# Antibody variants against the Neurobeachin-like protein 2 PH domain

The target is the BEACH-type PH domain of human Neurobeachin-like protein 2.

Target sequence: EQREKLVLSAECQLVTVVAVVPGLLEVTTQNVYFYDGSTERVETEEGIGYDFRRPLAQLREVHLRRFNLRRSALELFFIDQANYFLNFPCKVGTTPVSSPSQTPRPQPGPIPPHTQVRNQVYSWLL

Starting antibody Fv, with heavy chain (HC) and light chain (LC) each numbered sequentially: VH: QVQLQESGPGLVKPSQTLSLTCSFSGFSATDPSMGIGWIRQPSGKGLEWLAHIRYNGLERYNPSLKSRLTISKDTSKNQVSLKITSVTAADTAVYFCAHNVNYWSPFAYWGQGTLVTVSS VL: DIQMTQSTSSLSASVGDRVTITCRASQSIGDDLNWYQQKPGKAVKLLIYYASNLQSGVPSRFSGSGSGTDYTLTISSLQQEDFATYFCQQTYTRPTTFGQGTKLEIK

Structure prediction before any mutation:
Amino acid sequence: EQREKLVLSAECQLVTVVAVVPGLLEVTTQNVYFYDGSTERVETEEGIGYDFRRPLAQLREVHLRRFNLRRSALELFFIDQANYFLNFPCKVGTTPVSSPSQTPRPQPGPIPPHTQVRNQVYSWLL
Amino acid sequence: QVQLQESGPGLVKPSQTLSLTCSFSGFSATDPSMGIGWIRQPSGKGLEWLAHIRYNGLERYNPSLKSRLTISKDTSKNQVSLKITSVTAADTAVYFCAHNVNYWSPFAYWGQGTLVTVSS
Amino acid sequence: DIQMTQSTSSLSASVGDRVTITCRASQSIGDDLNWYQQKPGKAVKLLIYYASNLQSGVPSRFSGSGSGTDYTLTISSLQQEDFATYFCQQTYTRPTTFGQGTKLEIK
Repeated sequence: EQREKLVLSAECQLVTVVAVVPGLLEVTTQNVYFYDGSTERVETEEGIGYDFRRPLAQLREVHLRRFNLRRSALELFFIDQANYFLNFPCKVGTTPVSSPSQTPRPQPGPIPPHTQVRNQVYSWLL
Repeated sequence: QVQLQESGPGLVKPSQTLSLTCSFSGFSATDPSMGIGWIRQPSGKGLEWLAHIRYNGLERYNPSLKSRLTISKDTSKNQVSLKITSVTAADTAVYFCAHNVNYWSPFAYWGQGTLVTVSS
Repeated sequence: DIQMTQSTSSLSASVGDRVTITCRASQSIGDDLNWYQQKPGKAVKLLIYYASNLQSGVPSRFSGSGSGTDYTLTISSLQQEDFATYFCQQTYTRPTTFGQGTKLEIK
């Protein structure tokens, strides 16, 4: 039986129409998880916060996005029209130095969505 | 193989703090798949989730009980503890610890439970 | 909180019977539904996760189905060892909640 494996764990911000929510993104071989880090004692709608889980099998598209004029965000689109905008602020004020134009990547066959997300996030954080 | 064992006081007086410990084996305390939840079952009633803690220290609580609950871990001892303050007779239950990866994951392995009675 | 309702609290059946246990959620929960078996004096066992996936080591006579708000656990040919109480659980929102249980008694 296939075991779910952690592929990426990264601090990020979930950007919504009403709030920028700091939290932890975990991407596994099977799911995307977001853990809201902002609401430990704060009342939210229904008291639930912004935690979510989405199966990668339902992930349709991953788009690179800008947030506050920086190319530092991903937008994930799922087959039920749900979308999640995730910003990965650079540590110590850095813009990702591994911009796509500077490092031509090999053109392998299809890259799994979890690997695609991990590679992009790592290019911004390292 | 994965094993979990609860220990607790058996009998606690009202208004005191109930302390429970879950000792586990069969997986590393630093494994990203490590998570321990606490669930209770009053006699003849259903199961009620209380709290959950992950390997990285993320804590989640049942909102209706959050002000009275504290979950913590001791990775050197492979133990997770739960404290419930200001107990009443309504806290009398069998208390289980159980292993899951994260909040959304099923509880794949459970302890046998420990009965705690709150009585004056 | 999402309420999980198991409308039948007790069910009697004979060895060999097909048994169906139902669980209803107060709102749509997708596939975030698990089934557990509880026997007195024994650790709770996970049977079915994410609505329809069979846990490793669970006999194939157990199956789960459903989506949205209505879910079922089916035992295709009941065995003596299946005498137990069965609970559903939703993990869609916090707090995770359980049905009140269905006790299966074997005639």

All structures and binding effects here are computed predictions, and experiments might show otherwise.

## HC CDR3 and the surface around target Arg53

Step 1 is HC Asn102→Ser + HC Trp104→Leu: probably a better binder, by prediction. HC Ser102 keeps the asparagine's packing against target Tyr33 and Tyr35 and its hydrogen bond to Tyr35. HC Trp104 spans target Tyr33, Tyr35, Asp51, Phe52 and Arg53, whereas the leucine rests on Phe52 and Arg53.

The antibody shifts, so that HC His99 hydrogen-bonds to target Arg3 and HC Val101 meets target Glu4, while HC Arg54 loses its hydrogen bond to target Tyr35. Smaller side chains may let the loop settle better, though neither change can take sole credit. Both enter the baseline, the best design so far.

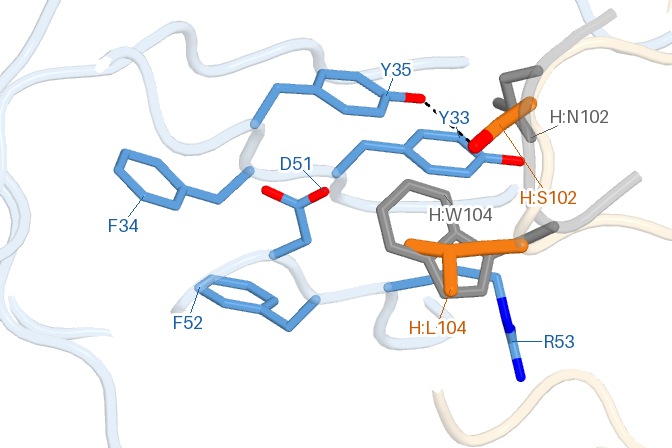
HC Asn102→Ser + HC Trp104→Leu, with old side chains in gray, new ones in orange, and target residues including Tyr33, Tyr35, Phe52 and Arg53 in blue. Here and below, any dashes link polar atoms that lie close in one sampled model; the text goes by what most predictions agree on, which may be fewer bonds.

The takeaway for step 2, LC Tyr50→Ser, is that predicted binding holds steady. The tyrosine lies against target Arg53, which serine hardly reaches. Elsewhere, HC Lys66 gains a salt bridge to target Glu45. The ring's contact seems either dispensable or offset, and the baseline keeps tyrosine.

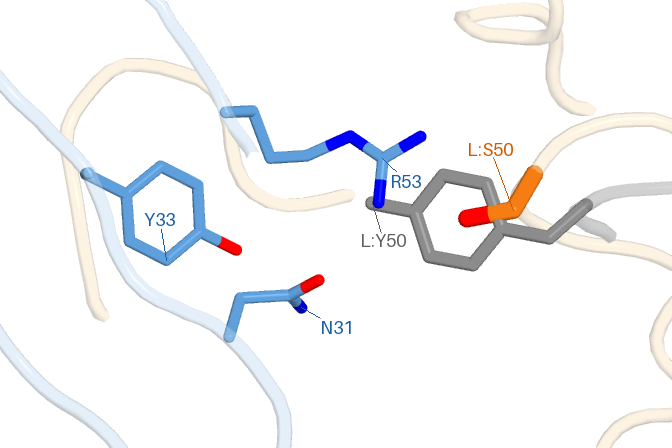
LC Tyr50→Ser beside target Asn31, Tyr33 and Arg53.

In step 3, HC Pro32→Ser + HC Ser102→Thr, placed in the baseline, shifts predicted binding unfavorably. HC Ser32 still touches target Leu6, and HC Thr102 retains the contacts with target Tyr33 and Tyr35, hydrogen bond included. HC Val101 leaves target Glu4, although other contacts form. Losing proline's rigidity or adding threonine's branch could be the cost, but the paired changes cannot be separated. Neither is kept.

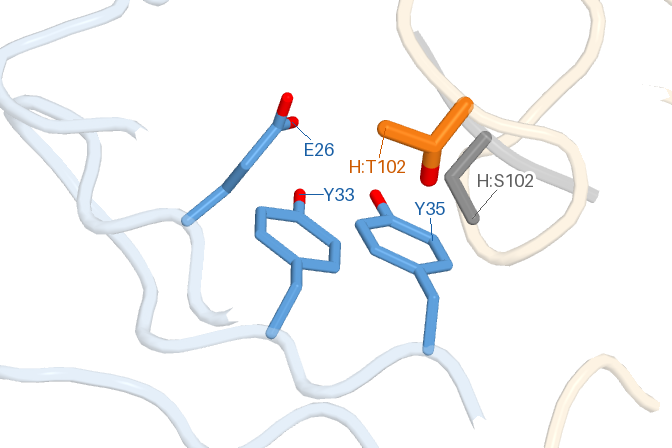
HC Ser102→Thr with target Glu26, Tyr33 and Tyr35.

For step 4, HC Leu104→Arg, the modelled interface is likely on a par with the baseline's. Arginine trades leucine's contact with target Phe52 for one with Tyr33 and stays against Arg53. Its long hydrocarbon stem may stand in for leucine despite the nearby positive charge. Leucine remains.

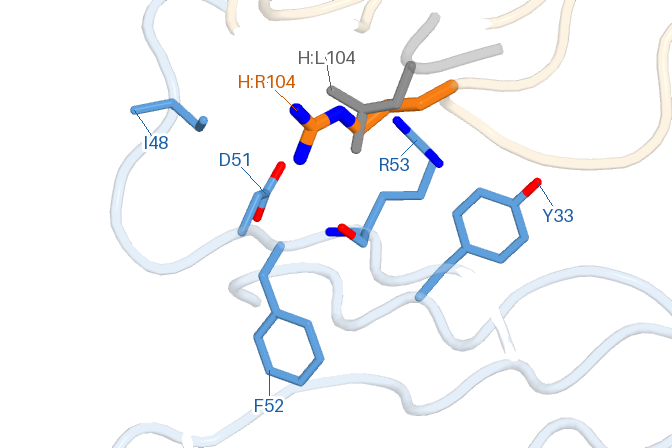
HC Leu104→Arg among target Tyr33, Ile48, Asp51, Phe52 and Arg53.

## The CDR2 loops

The LC Ser56→Thr variant of step 5 is predicted to bind the target worse. Serine only grazes target Gln2, while threonine, with its extra methyl group, packs against it. The antibody moves, bringing HC Tyr55 and HC Asn56 onto target Thr95 but breaking the hydrogen bond from HC His99 to target Arg3. The added contacts may come with a poorer overall fit, and the change is dropped.

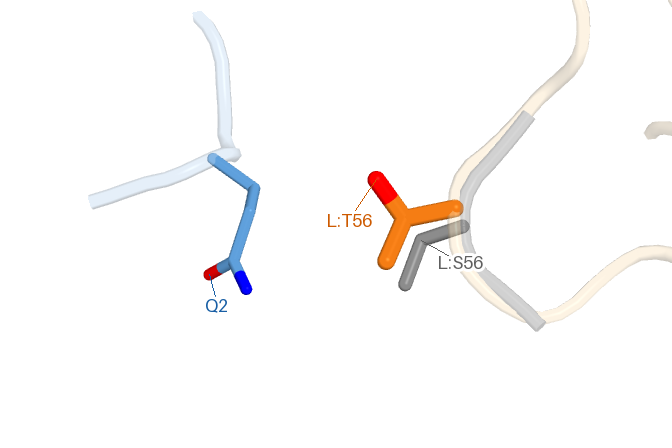
LC Ser56→Thr next to target Gln2.

Step 6 is HC Leu58→Ile: probably a neutral change in the model. Leucine sits against target Tyr35, whereas isoleucine, branched nearer the backbone, merely brushes target Leu24. LC Asp31 also loses its salt bridge to target Arg53. New contacts, including HC Val101 on target Leu6, may compensate. The baseline is unchanged.

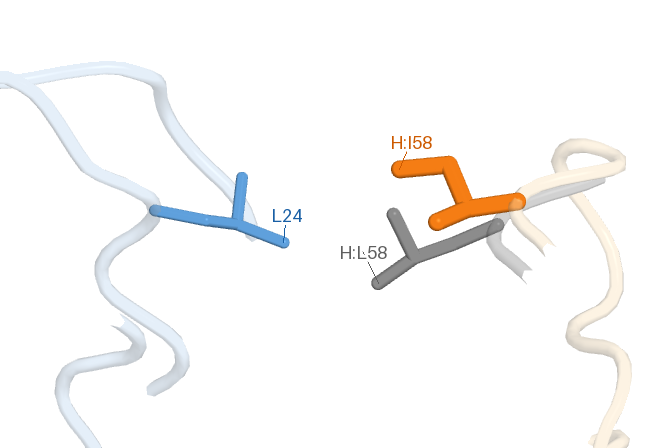
HC Leu58→Ile near target Leu24, with the old binder overlaid on the new pose.

## HC CDR3 along target Tyr33 and Tyr35

For step 7, HC Val101→Asn, the upshot is that expected binding stays level. Asparagine preserves valine's contact with target Glu4 and adds a hydrogen bond to target Tyr33. The binder repositions, gaining contacts with target Glu26 but losing a hydrogen bond to Arg3 and a salt bridge to Arg53. The polar gains and losses appear to cancel, and valine stays.

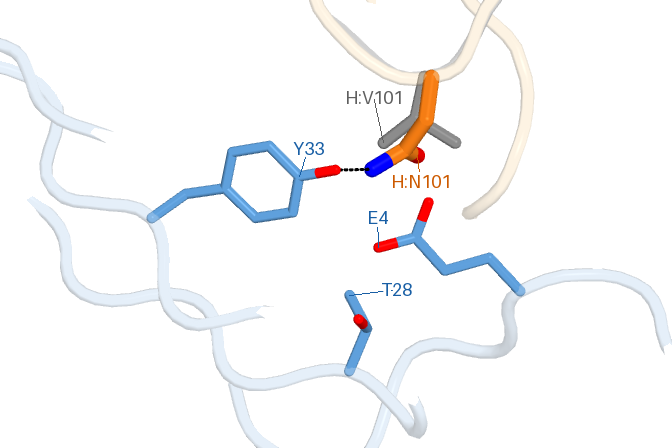
HC Val101→Asn with target Glu4, Thr28 and Tyr33.

In step 8, putting HC Tyr103→Pro into the baseline leaves predicted binding where it was. Tyrosine touches target Asp51 and hydrogen-bonds to it. Proline has no such donor and rests on target Tyr35 instead. In the altered pose, HC residues 59 to 61 reach target Thr39, Arg41 and Val42, which may offset the loss. Proline is not adopted.

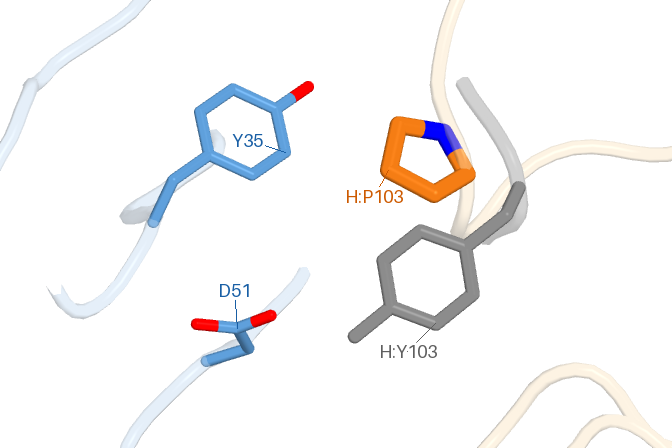
HC Tyr103→Pro beside target Tyr35 and Asp51.

The HC Val101→Phe variant of step 9 is predicted to bind the target better. Valine packs only against target Glu4, while the phenyl ring also covers Thr28 and Tyr33. HC Ser105 gains a hydrogen bond to target Tyr33, although HC His99 loses its bond to target Arg3 and HC Ser102 its packing with target Tyr35. Asparagine reaches the same Tyr33 without a net benefit, which suggests that broad packing matters more here than a hydrogen bond. HC Phe101 joins the baseline.

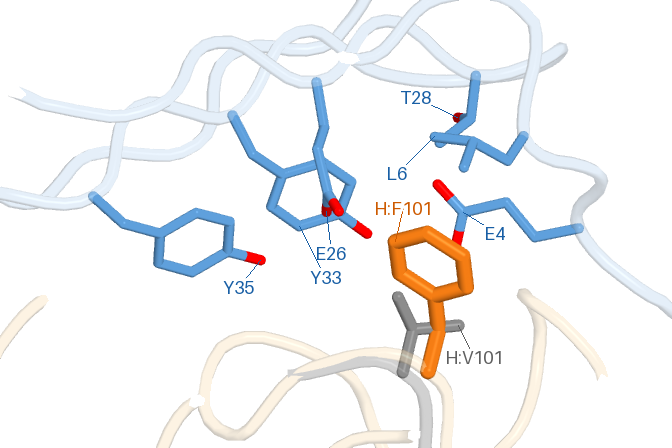
HC Val101→Phe among target Glu4, Leu6, Thr28 and Tyr33.

## The CDR3 loops and their CDR2 neighbors

Step 10 is LC Pro95→Ser: probably a slightly better binder, as computed. Neither residue makes a lasting contact with the target. Elsewhere, HC Arg54 and HC Ser102 pick up packing against target Tyr35, and HC Tyr55 hydrogen-bonds to target Glu26, while HC Ser102 leaves target Tyr33. A more flexible LC loop might let the heavy chain adjust, but the contacts do not establish this. LC Ser95 is carried forward.

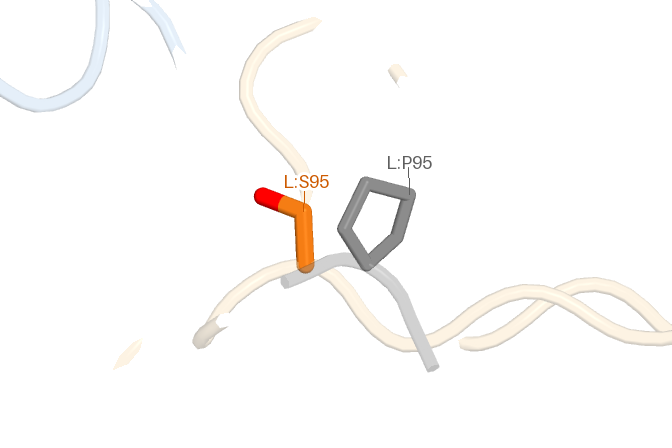
LC Pro95→Ser, with no target residue near enough to be drawn.

The takeaway for step 11, HC Leu58→Val, is that modelled binding holds steady. The shorter valine gives up target Tyr35 and scarcely reaches Val42. HC Arg60 moves its hydrogen bond from the backbone of target Asp36 to that of Val42. As with isoleucine, rearrangement seems to absorb the lost packing. Leucine is retained.

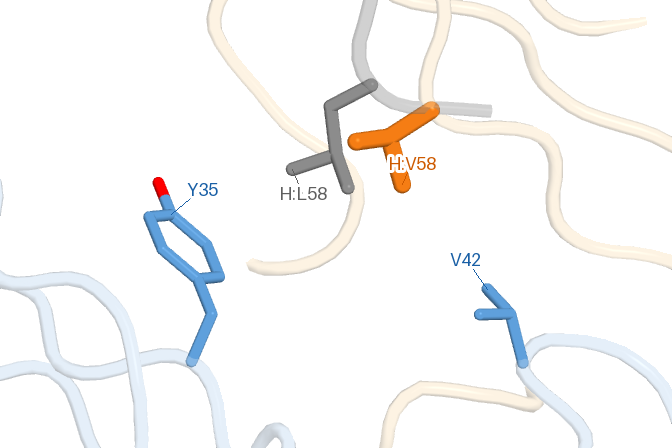
HC Leu58→Val with target Tyr35 and Val42.

In step 12, LC Tyr50→Leu, placed in the baseline, leaves expected binding about the same. Both side chains lie against target Arg53. Together with the serine result, this suggests that the position needs no aromatic ring. The baseline keeps tyrosine.

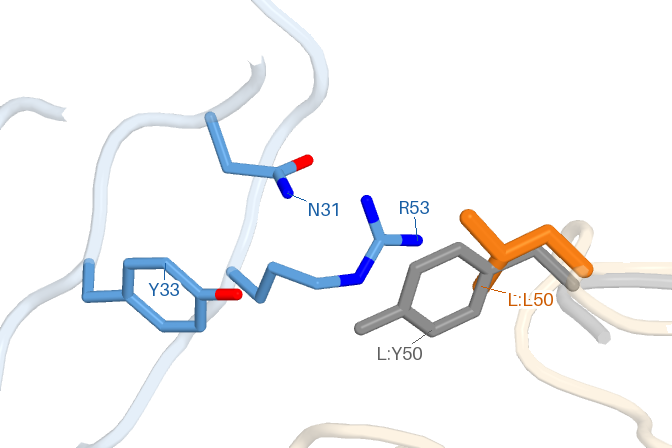
LC Tyr50→Leu beside target Asn31, Tyr33 and Arg53.

For step 13, LC Thr93→Met, the predicted interface likely equals the baseline's. Threonine touches target Ile48, and the longer methionine reaches Phe52 instead. HC Trp49 takes up target Ile48, while HC Arg54 and HC Ser102 lose packing with target Tyr35. This looks like an even exchange of nonpolar contacts, and threonine stays.

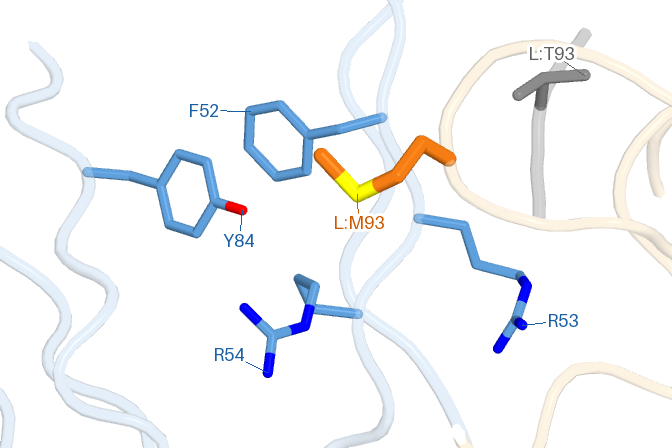
LC Thr93→Met near target Phe52, Arg53, Arg54 and Tyr84, with the old binder overlaid on the new pose.

The HC Tyr103→Asn + HC Phe107→Leu variant of step 14 is predicted to bind about as well as the baseline. HC Tyr103 packs against target Tyr35 and Asp51 and hydrogen-bonds to the latter, whereas asparagine only skims them. HC position 107 has no consistent target contact with either side chain. LC Arg94 gains packing and a backbone hydrogen bond at target Ile48, possibly making up the difference. Neither change is kept.

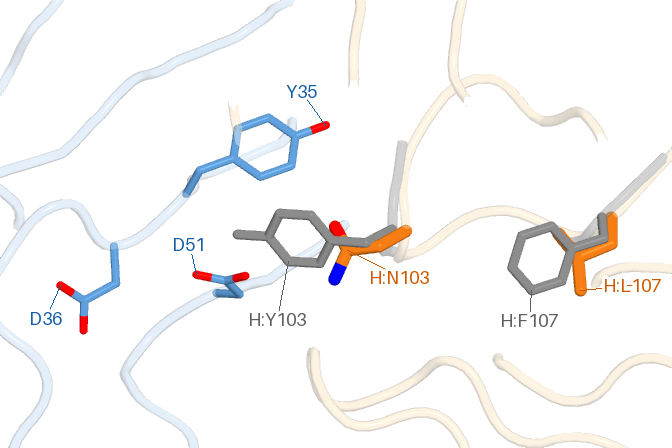
HC Tyr103→Asn + HC Phe107→Leu with target Tyr35, Asp36 and Asp51.

## The whole interface

The best design is that of step 10, carrying HC Val101→Phe + HC Asn102→Ser + HC Trp104→Leu + LC Pro95→Ser. It is predicted to bind far better than the start, and its interface is modelled with confidence.

Its sequence: VH: QVQLQESGPGLVKPSQTLSLTCSFSGFSATDPSMGIGWIRQPSGKGLEWLAHIRYNGLERYNPSLKSRLTISKDTSKNQVSLKITSVTAADTAVYFCAHNFSYLSPFAYWGQGTLVTVSS VL: DIQMTQSTSSLSASVGDRVTITCRASQSIGDDLNWYQQKPGKAVKLLIYYASNLQSGVPSRFSGSGSGTDYTLTISSLQQEDFATYFCQQTYTRSTTFGQGTKLEIK

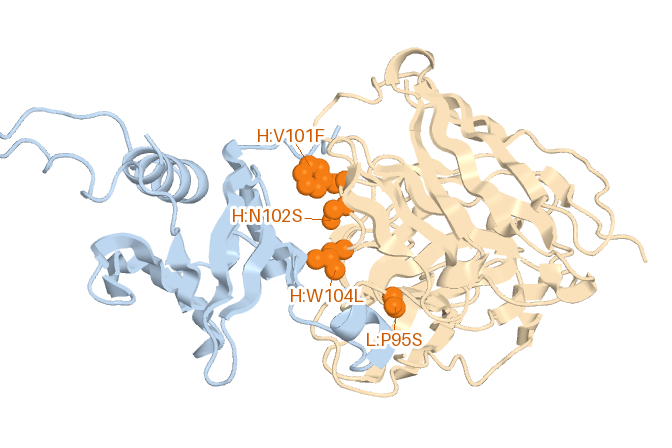
The final complex, with the target in pale blue, the binder in pale orange, and side chains that differ from the start as orange spheres.

The predictions favor an HC CDR3 fitted closely over target Tyr33 and Tyr35. HC position 101 does best with an aromatic ring, which in the final model covers target Glu4, Leu6, Thr28 and Tyr33. A small hydrogen-bonding serine at HC 102 and a medium-sized hydrophobic leucine at HC 104 are favored as a pair. In the final model, that leucine reaches all the target residues the starting tryptophan does.

Complementary charges surround this core: HC Asp31 pairs with target Arg3, HC Arg54 with target Glu26, HC Lys66 with target Glu43, HC Arg60 and LC Arg94 with target Asp51, and LC Asp31 and LC Asp32 with target Arg53. No step changes these residues, so their importance is inferred from contacts alone.

HC 58, HC 103, LC 50 and LC 93 tolerate the replacements tried without gain, and serine has a slight, apparently indirect advantage at LC 95. The predictions argue against threonine at LC 56 and against HC Pro32→Ser + HC Ser102→Thr, even though both variants form new contacts.